A phenylalanine on a strand of the target, a bacterial DUF1905 domain-containing protein, lay beneath several side chains of the starting design, an 85-residue minibinder. Around it, target loops presented further aromatic rings and polar groups. All structures and binding effects described here were computed, and experiments might show something different.

Target sequence: MRYNLRGKVWIYPGEAAWRFVNVSKQAARDIKENFGDSRRGFGSIPVTVKVGKTIWNTSIFPDSRSGTYLLPLKKEVRVEEGILAGKQLRYALTIRT

Starting binder sequence: QTYEVELDNGRFVIDYVELDDDNLFAYVRVKKGGREYGFPLIFKKSQPINRRTLKILASFLELLRESKDPSKSIYSYEEVLEALQ

A model of the two together, with the target as the first chain:
Amino acid sequence: MRYNLRGKVWIYPGEAAWRFVNVSKQAARDIKENFGDSRRGFGSIPVTVKVGKTIWNTSIFPDSRSGTYLLPLKKEVRVEEGILAGKQLRYALTIRT
Amino acid sequence: QTYEVELDNGRFVIDYVELDDDNLFAYVRVKKGGREYGFPLIFKKSQPINRRTLKILASFLELLRESKDPSKSIYSYEEVLEALQ
Repeated sequence: MRYNLRGKVWIYPGEAAWRFVNVSKQAARDIKENFGDSRRGFGSIPVTVKVGKTIWNTSIFPDSRSGTYLLPLKKEVRVEEGILAGKQLRYALTIRT
Repeated sequence: QTYEVELDNGRFVIDYVELDDDNLFAYVRVKKGGREYGFPLIFKKSQPINRRTLKILASFLELLRESKDPSKSIYSYEEVLEALQ
């Protein structure tokens, strides 16, 4: 139930420059199969995320354009870990409940 | 976190997390006729979630359902309003 992942950080266009990463297609398929179908299946999936030394609780969200999940990188974590757009981010996801 | 409300044309559910001090990242979904569909939305904490807001979101969701290609992965509330003009 833990995924060690890499993904390119991208920016939602705008002054705030909010940052996201997409879960890989393979991990997204696995997550959908194991956690997506019978519970809150269509909506967000609660996760614990680790980036560098920072661990926080959040959710991943369906992205119909890519067929994967979006992971929002809240500002506090982005600043703390120096997360830069266009760079590969290494992170661990643990599905909660 | 989750916000749920029952409307005439289905049950609306909004799942959300913080993005920054002023903004939430949300997934707006509706269950209608045995099907569920939704879209991701960036939403200001100051924007009220009332019947008018929900009607606006519902109208946009119908617009997206009729689209042949999803144009974006994430929408802002401002983009929703522009699309409905």

That phenylalanine, target Phe61, met binder Val17, Phe25 and Tyr27. Each variant below carried replacements in the binder and was compared with its parent, the best design at that point.

Introduced into the binder, E18D and P40N improved the predicted affinity. On strand 4, Pro40 had rested against target Leu70, whereas Asn40 hydrogen-bonded to the backbone of target Pro62. Position 18 only grazed target Lys74 with either side chain, so the new bond was the likelier cause, although neither replacement was isolated. Both were carried forward.

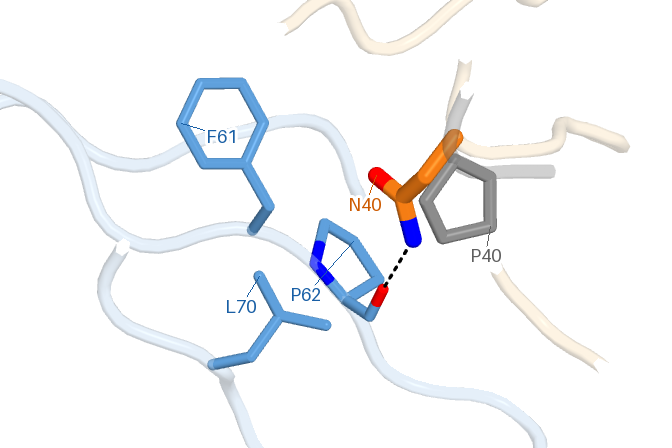
P40N beside target Phe61, Pro62 and Leu70, with the old side chain gray, the new one orange and target residues blue. Only one of the repeated predictions is pictured each time, with dashes for its possible hydrogen bonds; the text follows the consensus of the predictions, so the two can differ.

The D20N/R29L variant showed reduced binding in the prediction. On strand 2, Asn20 lost the hydrogen bond that aspartate had made to target Trp18, along with its contact with target Lys75. On strand 3, Leu29 removed a like charge near target Arg40 and touched Phe42 instead of Gly43. Any relief of repulsion apparently failed to offset the losses.

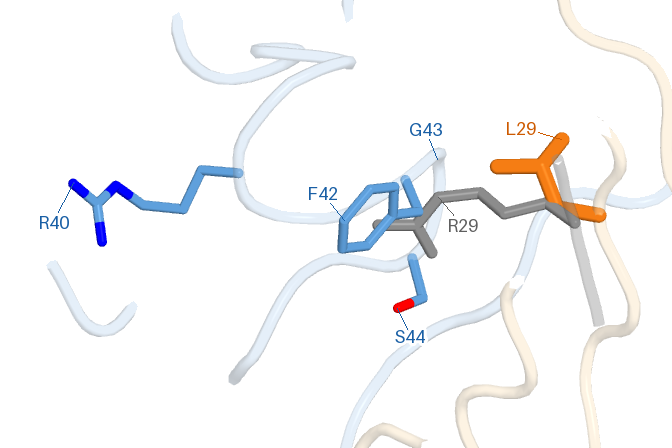
R29L near target Arg40, Phe42, Gly43 and Ser44.

With D15L and R29K, the binder was predicted to bind more weakly than the parent. Asp15, on strand 2, had hydrogen-bonded to both the backbone and side chain of target Ser44, while leucine could only lean on that serine and Phe42. Lys29 gained bonds to the target backbone at Gly41 and Phe42, which seemingly did not compensate.

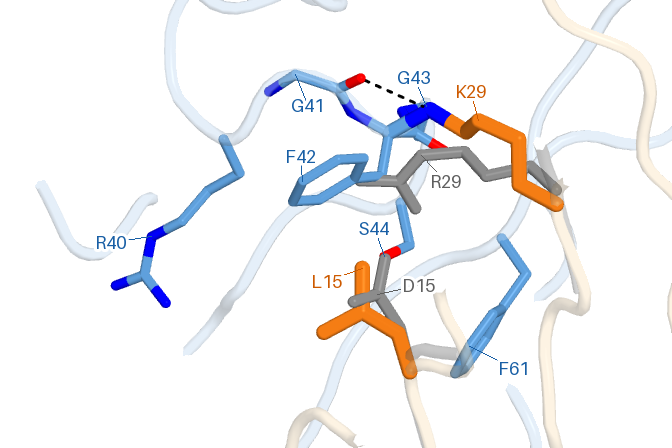
R29K and D15L with target Arg40 through Ser44 and Phe61.

Essentially no effect on affinity was expected from Y27W with E36K. Trp27, on strand 3, kept the tyrosine's contacts with target Gly43, Phe61 and Pro62, and it also touched Phe42 and hydrogen-bonded to its backbone. Lys36, on strand 4, stayed against target Phe42 but left Gly41. The added contacts brought no net benefit, and the parent was retained.

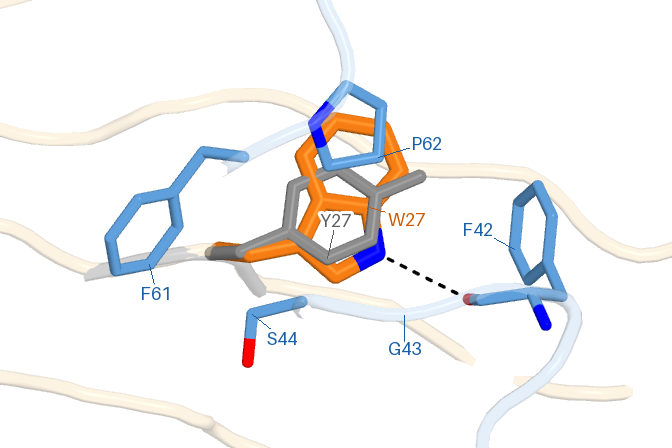
Y27W among target Phe42, Gly43, Phe61 and Pro62.

According to the prediction, the D15T/L19W variant bound far worse than the parent. On strand 2, Leu19 had formed a backbone-to-backbone hydrogen bond with target Lys75. Tryptophan reached more of the target, but that bond disappeared, as did the one from binder Asp20 to target Trp18, suggesting that the bulky ring displaced the strand. Thr15 also lost the hydrogen bonds to target Ser44.

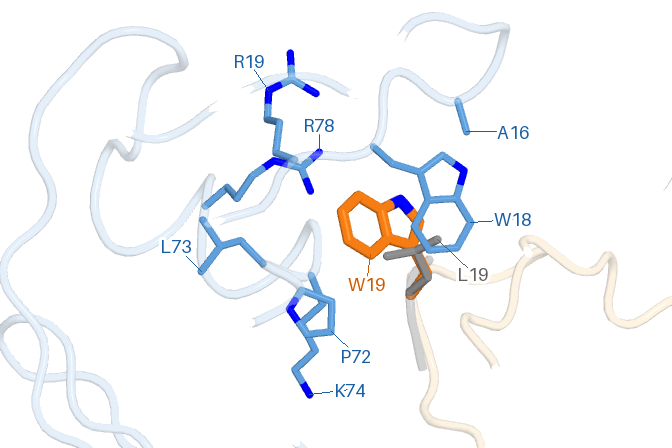
L19W beside target Trp18, Arg19, Pro72, Leu73 and Lys74.

When the binder took on V17L and L19Y, the modelled result was weaker binding. Leu17 stayed on target Phe61 while trading Thr58 for Ser59. Tyr19 hydrogen-bonded to target Arg78 and the backbone of target Arg19 and Leu73. As with tryptophan, however, the bonds to target Lys75 and Trp18 were lost, which suggested that the original arrangement was worth more than the new contacts.

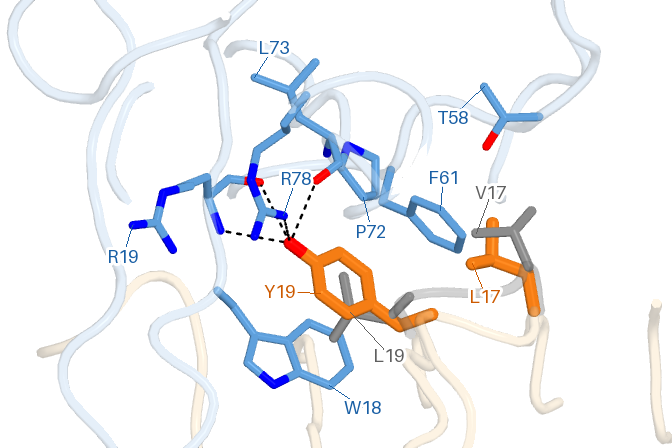
L19Y and V17L with target Trp18, Arg19, Thr58, Phe61, Leu73 and Arg78.

Introduced together, F25E and E36R severely compromised the predicted affinity. Phe25, on strand 3, had occupied a hydrophobic patch formed by target Phe20, Phe61, Leu70 and Pro72. The variant could not be placed reliably on the target, so its contacts were unknown. The cost of burying a carboxylate in that patch was a plausible explanation.

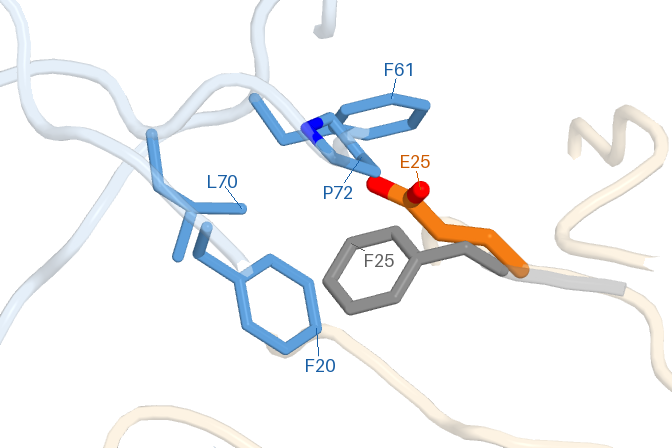
F25E, overlaid on the earlier design's pose, with target Phe20, Phe61, Leu70 and Pro72.

The D15E/I74V variant showed improved binding in the model. Glu15 preserved the hydrogen bonds to target Ser44 with a longer side chain. In a binder loop, the smaller Val74 kept target Tyr12 and Phe20 but released Trp10 and Leu70. Binder Ser73 now touched Trp10 and binder Ser76 hydrogen-bonded to Tyr12, so the loop may have settled more favorably. The pair was carried forward, with the credit unresolved.

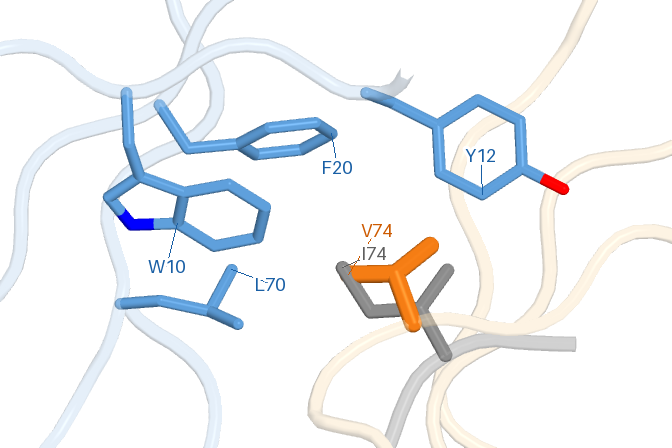
I74V beside target Trp10, Tyr12, Phe20 and Leu70.

With Y27I and Y37R, the binder was computed to bind more strongly than the parent. Ile27 retained hydrophobic contact with target Phe61 and Pro62 while giving up Gly43, and position 37, on strand 4, had no persistent target contact in either form. Elsewhere, binder Ser71 gained a hydrogen bond to target Ser64, and binder Ile42 left target Tyr12. These shifts did not clearly explain the gain. This variant became the parent.

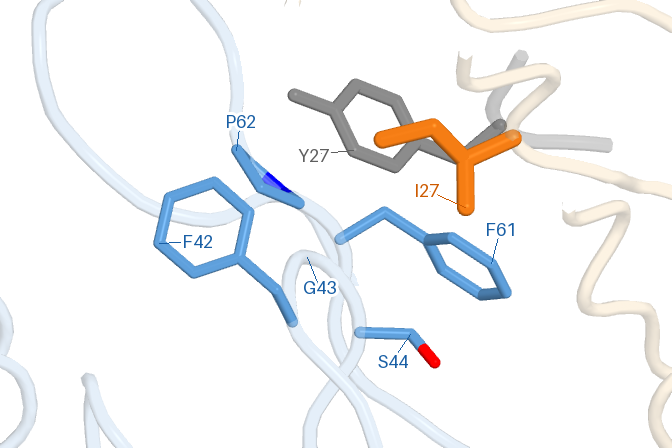
Y27I near target Phe42, Gly43, Phe61 and Pro62.

The predicted effect of F25Y with E79D was strongly detrimental. Asp79, on helix 2, maintained the hydrogen bond to target Tyr12. Tyr25 lost contact with target Leu70, and the bond between binder Ser71 and target Ser64 also disappeared. The hydrophobic patch probably accommodated the added hydroxyl poorly, although a cost from the shorter acid could not be excluded.

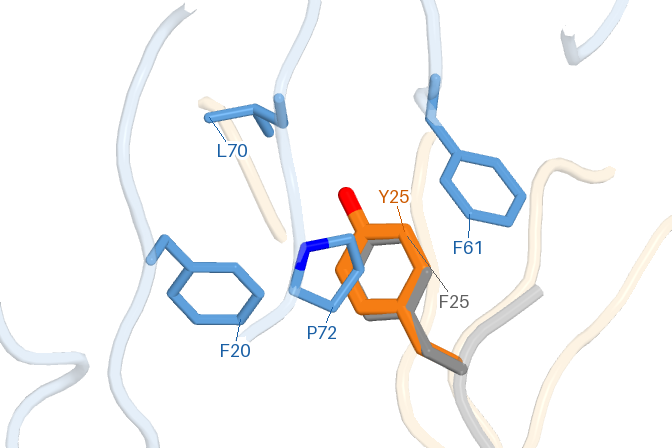
F25Y among target Phe20, Phe61, Leu70 and Pro72.

According to the prediction, the L63K/E66R variant bound much as the parent did. Both positions lay on helix 1 and made no lasting contact with the target before or after replacement, consistent with the indifference to added positive charge. Neither replacement was kept.

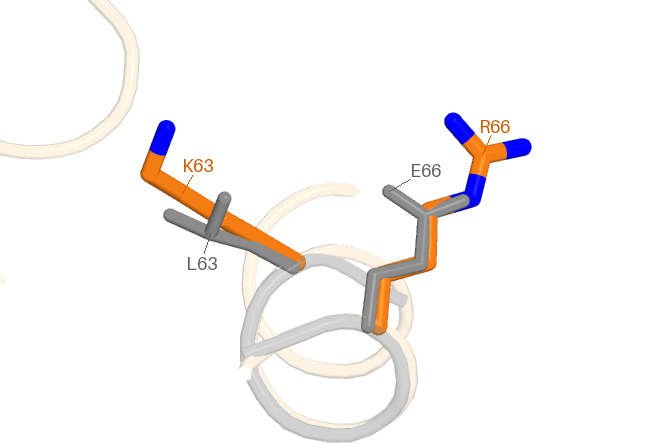
L63K and E66R, with no target residue close enough to be drawn.

When the binder took on R29L and E36M, the result was little change in modelled binding, and the parent stood. Both new side chains lay against target Phe42, whose ring apparently accepted nonpolar neighbors as readily as the carbon stems of arginine and glutamate. This pointed to D20N as the likelier liability in the earlier D20N/R29L variant, though the parents differed.

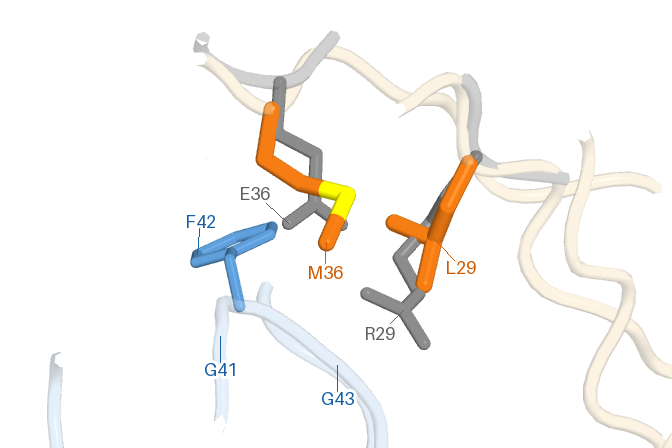
R29L and E36M beside target Gly41, Phe42 and Gly43.

Introduced into the binder, E15Y and R29E compromised the computed affinity. Tyr15 spread across target Arg40, Ser44, Ser59 and Phe61 and hydrogen-bonded to Ser59, but gave up the bonds to Ser44. Glu29 bonded to the backbone of target Phe42 and Gly43. As with leucine and threonine at position 15, losing the Ser44 bonds offered a reasonable explanation.

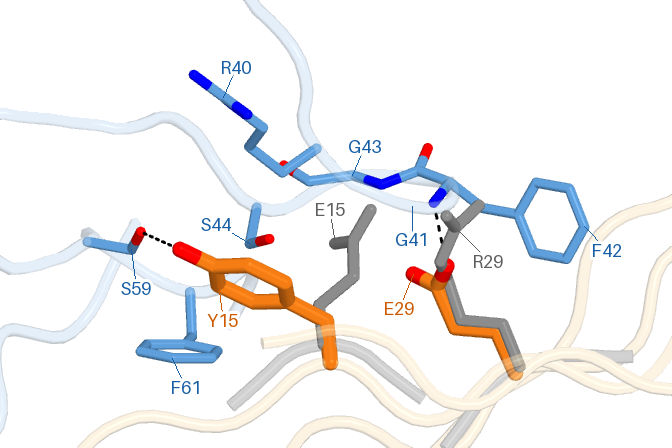
E15Y and R29E with target Arg40 through Ser44, Ser59 and Phe61.

The F25I/R29W variant showed reduced predicted binding. Ile25 remained hydrophobic but no longer reached target Leu70, while Trp29 stayed on target Phe42 and bonded to its backbone. Binder Leu19 and Asp20 also lost their hold on target Lys75. A shorter, branched side chain may have filled the patch less well than the flat phenyl ring.

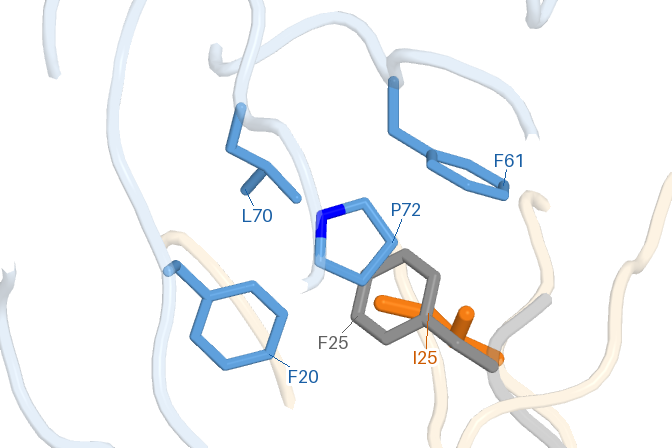
F25I among target Phe20, Phe61, Leu70 and Pro72.

With F25L and N40Y, the binder was predicted to bind far more weakly than the parent. The pair removed both the ring in the hydrophobic patch and the amide that bonded to target Pro62. Either loss could have mattered, but no dependable binding geometry emerged to distinguish them.

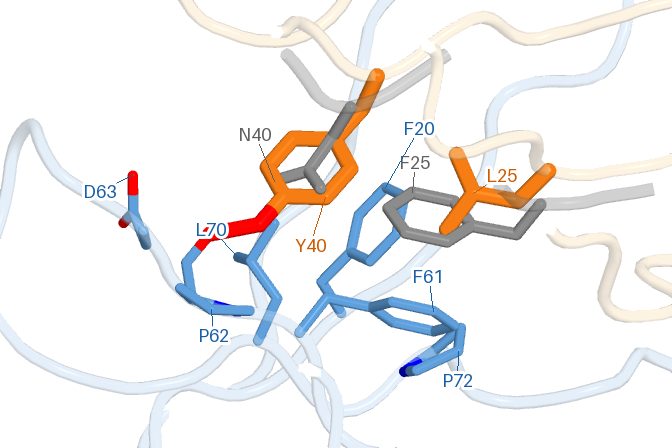
F25L and N40Y with target Phe20, Phe61, Pro62, Asp63, Leu70 and Pro72.

The expected effect of N40E with P70N on affinity was highly detrimental. Glu40 touched target Phe61 but lost the bond to Pro62. A proline backbone offers only an acceptor, which an amide can satisfy and a charged carboxylate cannot, and this probably contributed. In the binder loop, Asn70 bonded to target Ser64 while binder Ser71 ceased to do so.

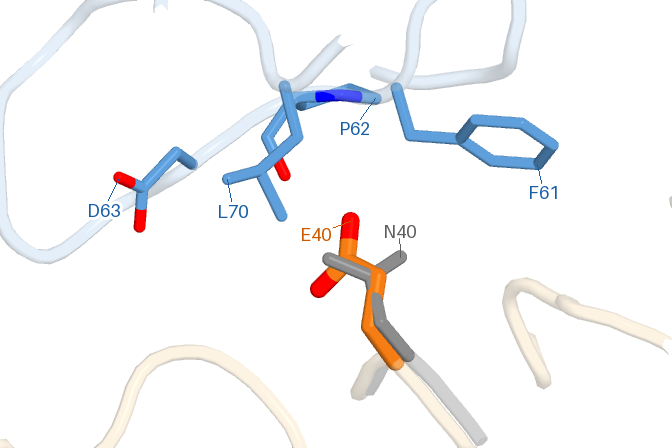
N40E near target Phe61, Pro62, Asp63 and Leu70.

According to the prediction, the R29Y/N40V variant bound far worse than the parent. Its placement was too uncertain for contacts to be assigned. Valine's side chain cannot donate a hydrogen bond to target Pro62, and position 29 had tolerated leucine, so the loss of Asn40 was the more likely cause.

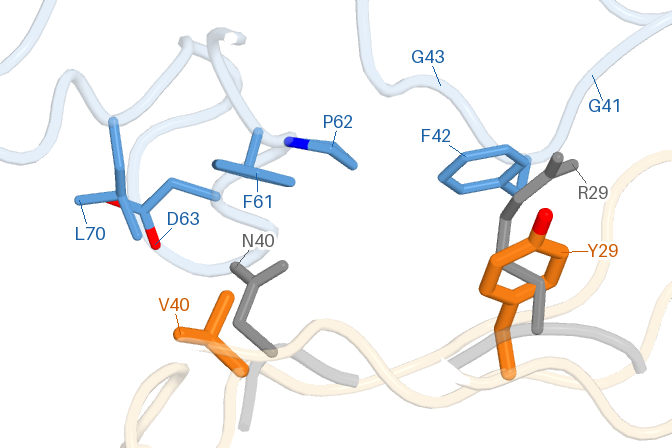
N40V and R29Y with target Phe42, Gly43, Phe61, Pro62 and Asp63.

The best design overall came from the Y27I/Y37R variant and carried D15E, E18D, Y27I, Y37R, P40N and I74V. It was predicted to bind far better than the starting design, through a confidently modelled interface.

Final binder sequence: QTYEVELDNGRFVIEYVDLDDDNLFAIVRVKKGGRERGFNLIFKKSQPINRRTLKILASFLELLRESKDPSKSVYSYEEVLEALQ

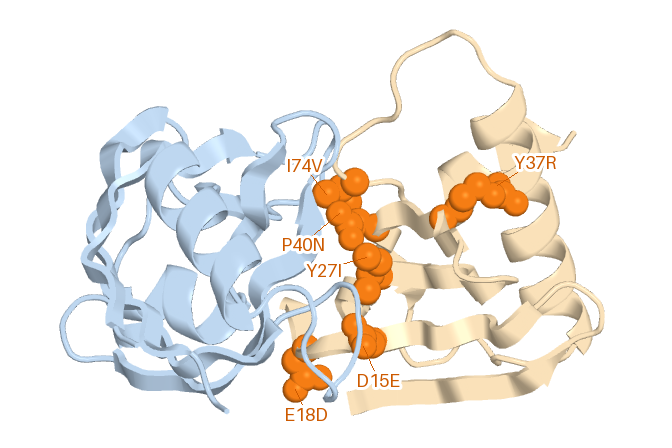
The whole final complex, with the target pale blue, the binder pale orange and side chains that differ from the start as orange spheres.

Because replacements came in pairs, preferences at single positions remained inferences. The predictions favored a hydrophobic center, with binder Phe25 against target Phe20, Phe61, Leu70 and Pro72, flanked by compact aliphatic side chains at positions 17 and 27. Around it they favored specific hydrogen bonds: an acid at 15 for target Ser44, asparagine at 40 for the backbone of target Pro62, and binder Leu19 and Asp20 for the backbone of target Lys75 and the ring of target Trp18. Small binder residues at 73, 74 and 76, together with Glu79, covered target Trp10 and Tyr12.

Binder positions 29 and 36, beside target Phe42, appeared more permissive, as did 63 and 66 away from the interface. The predictions disfavored polar or smaller side chains at 25, large aromatic rings at 19, removal of the carboxylate at 15 or 20, and loss of the amide at 40, even where the replacement made new contacts.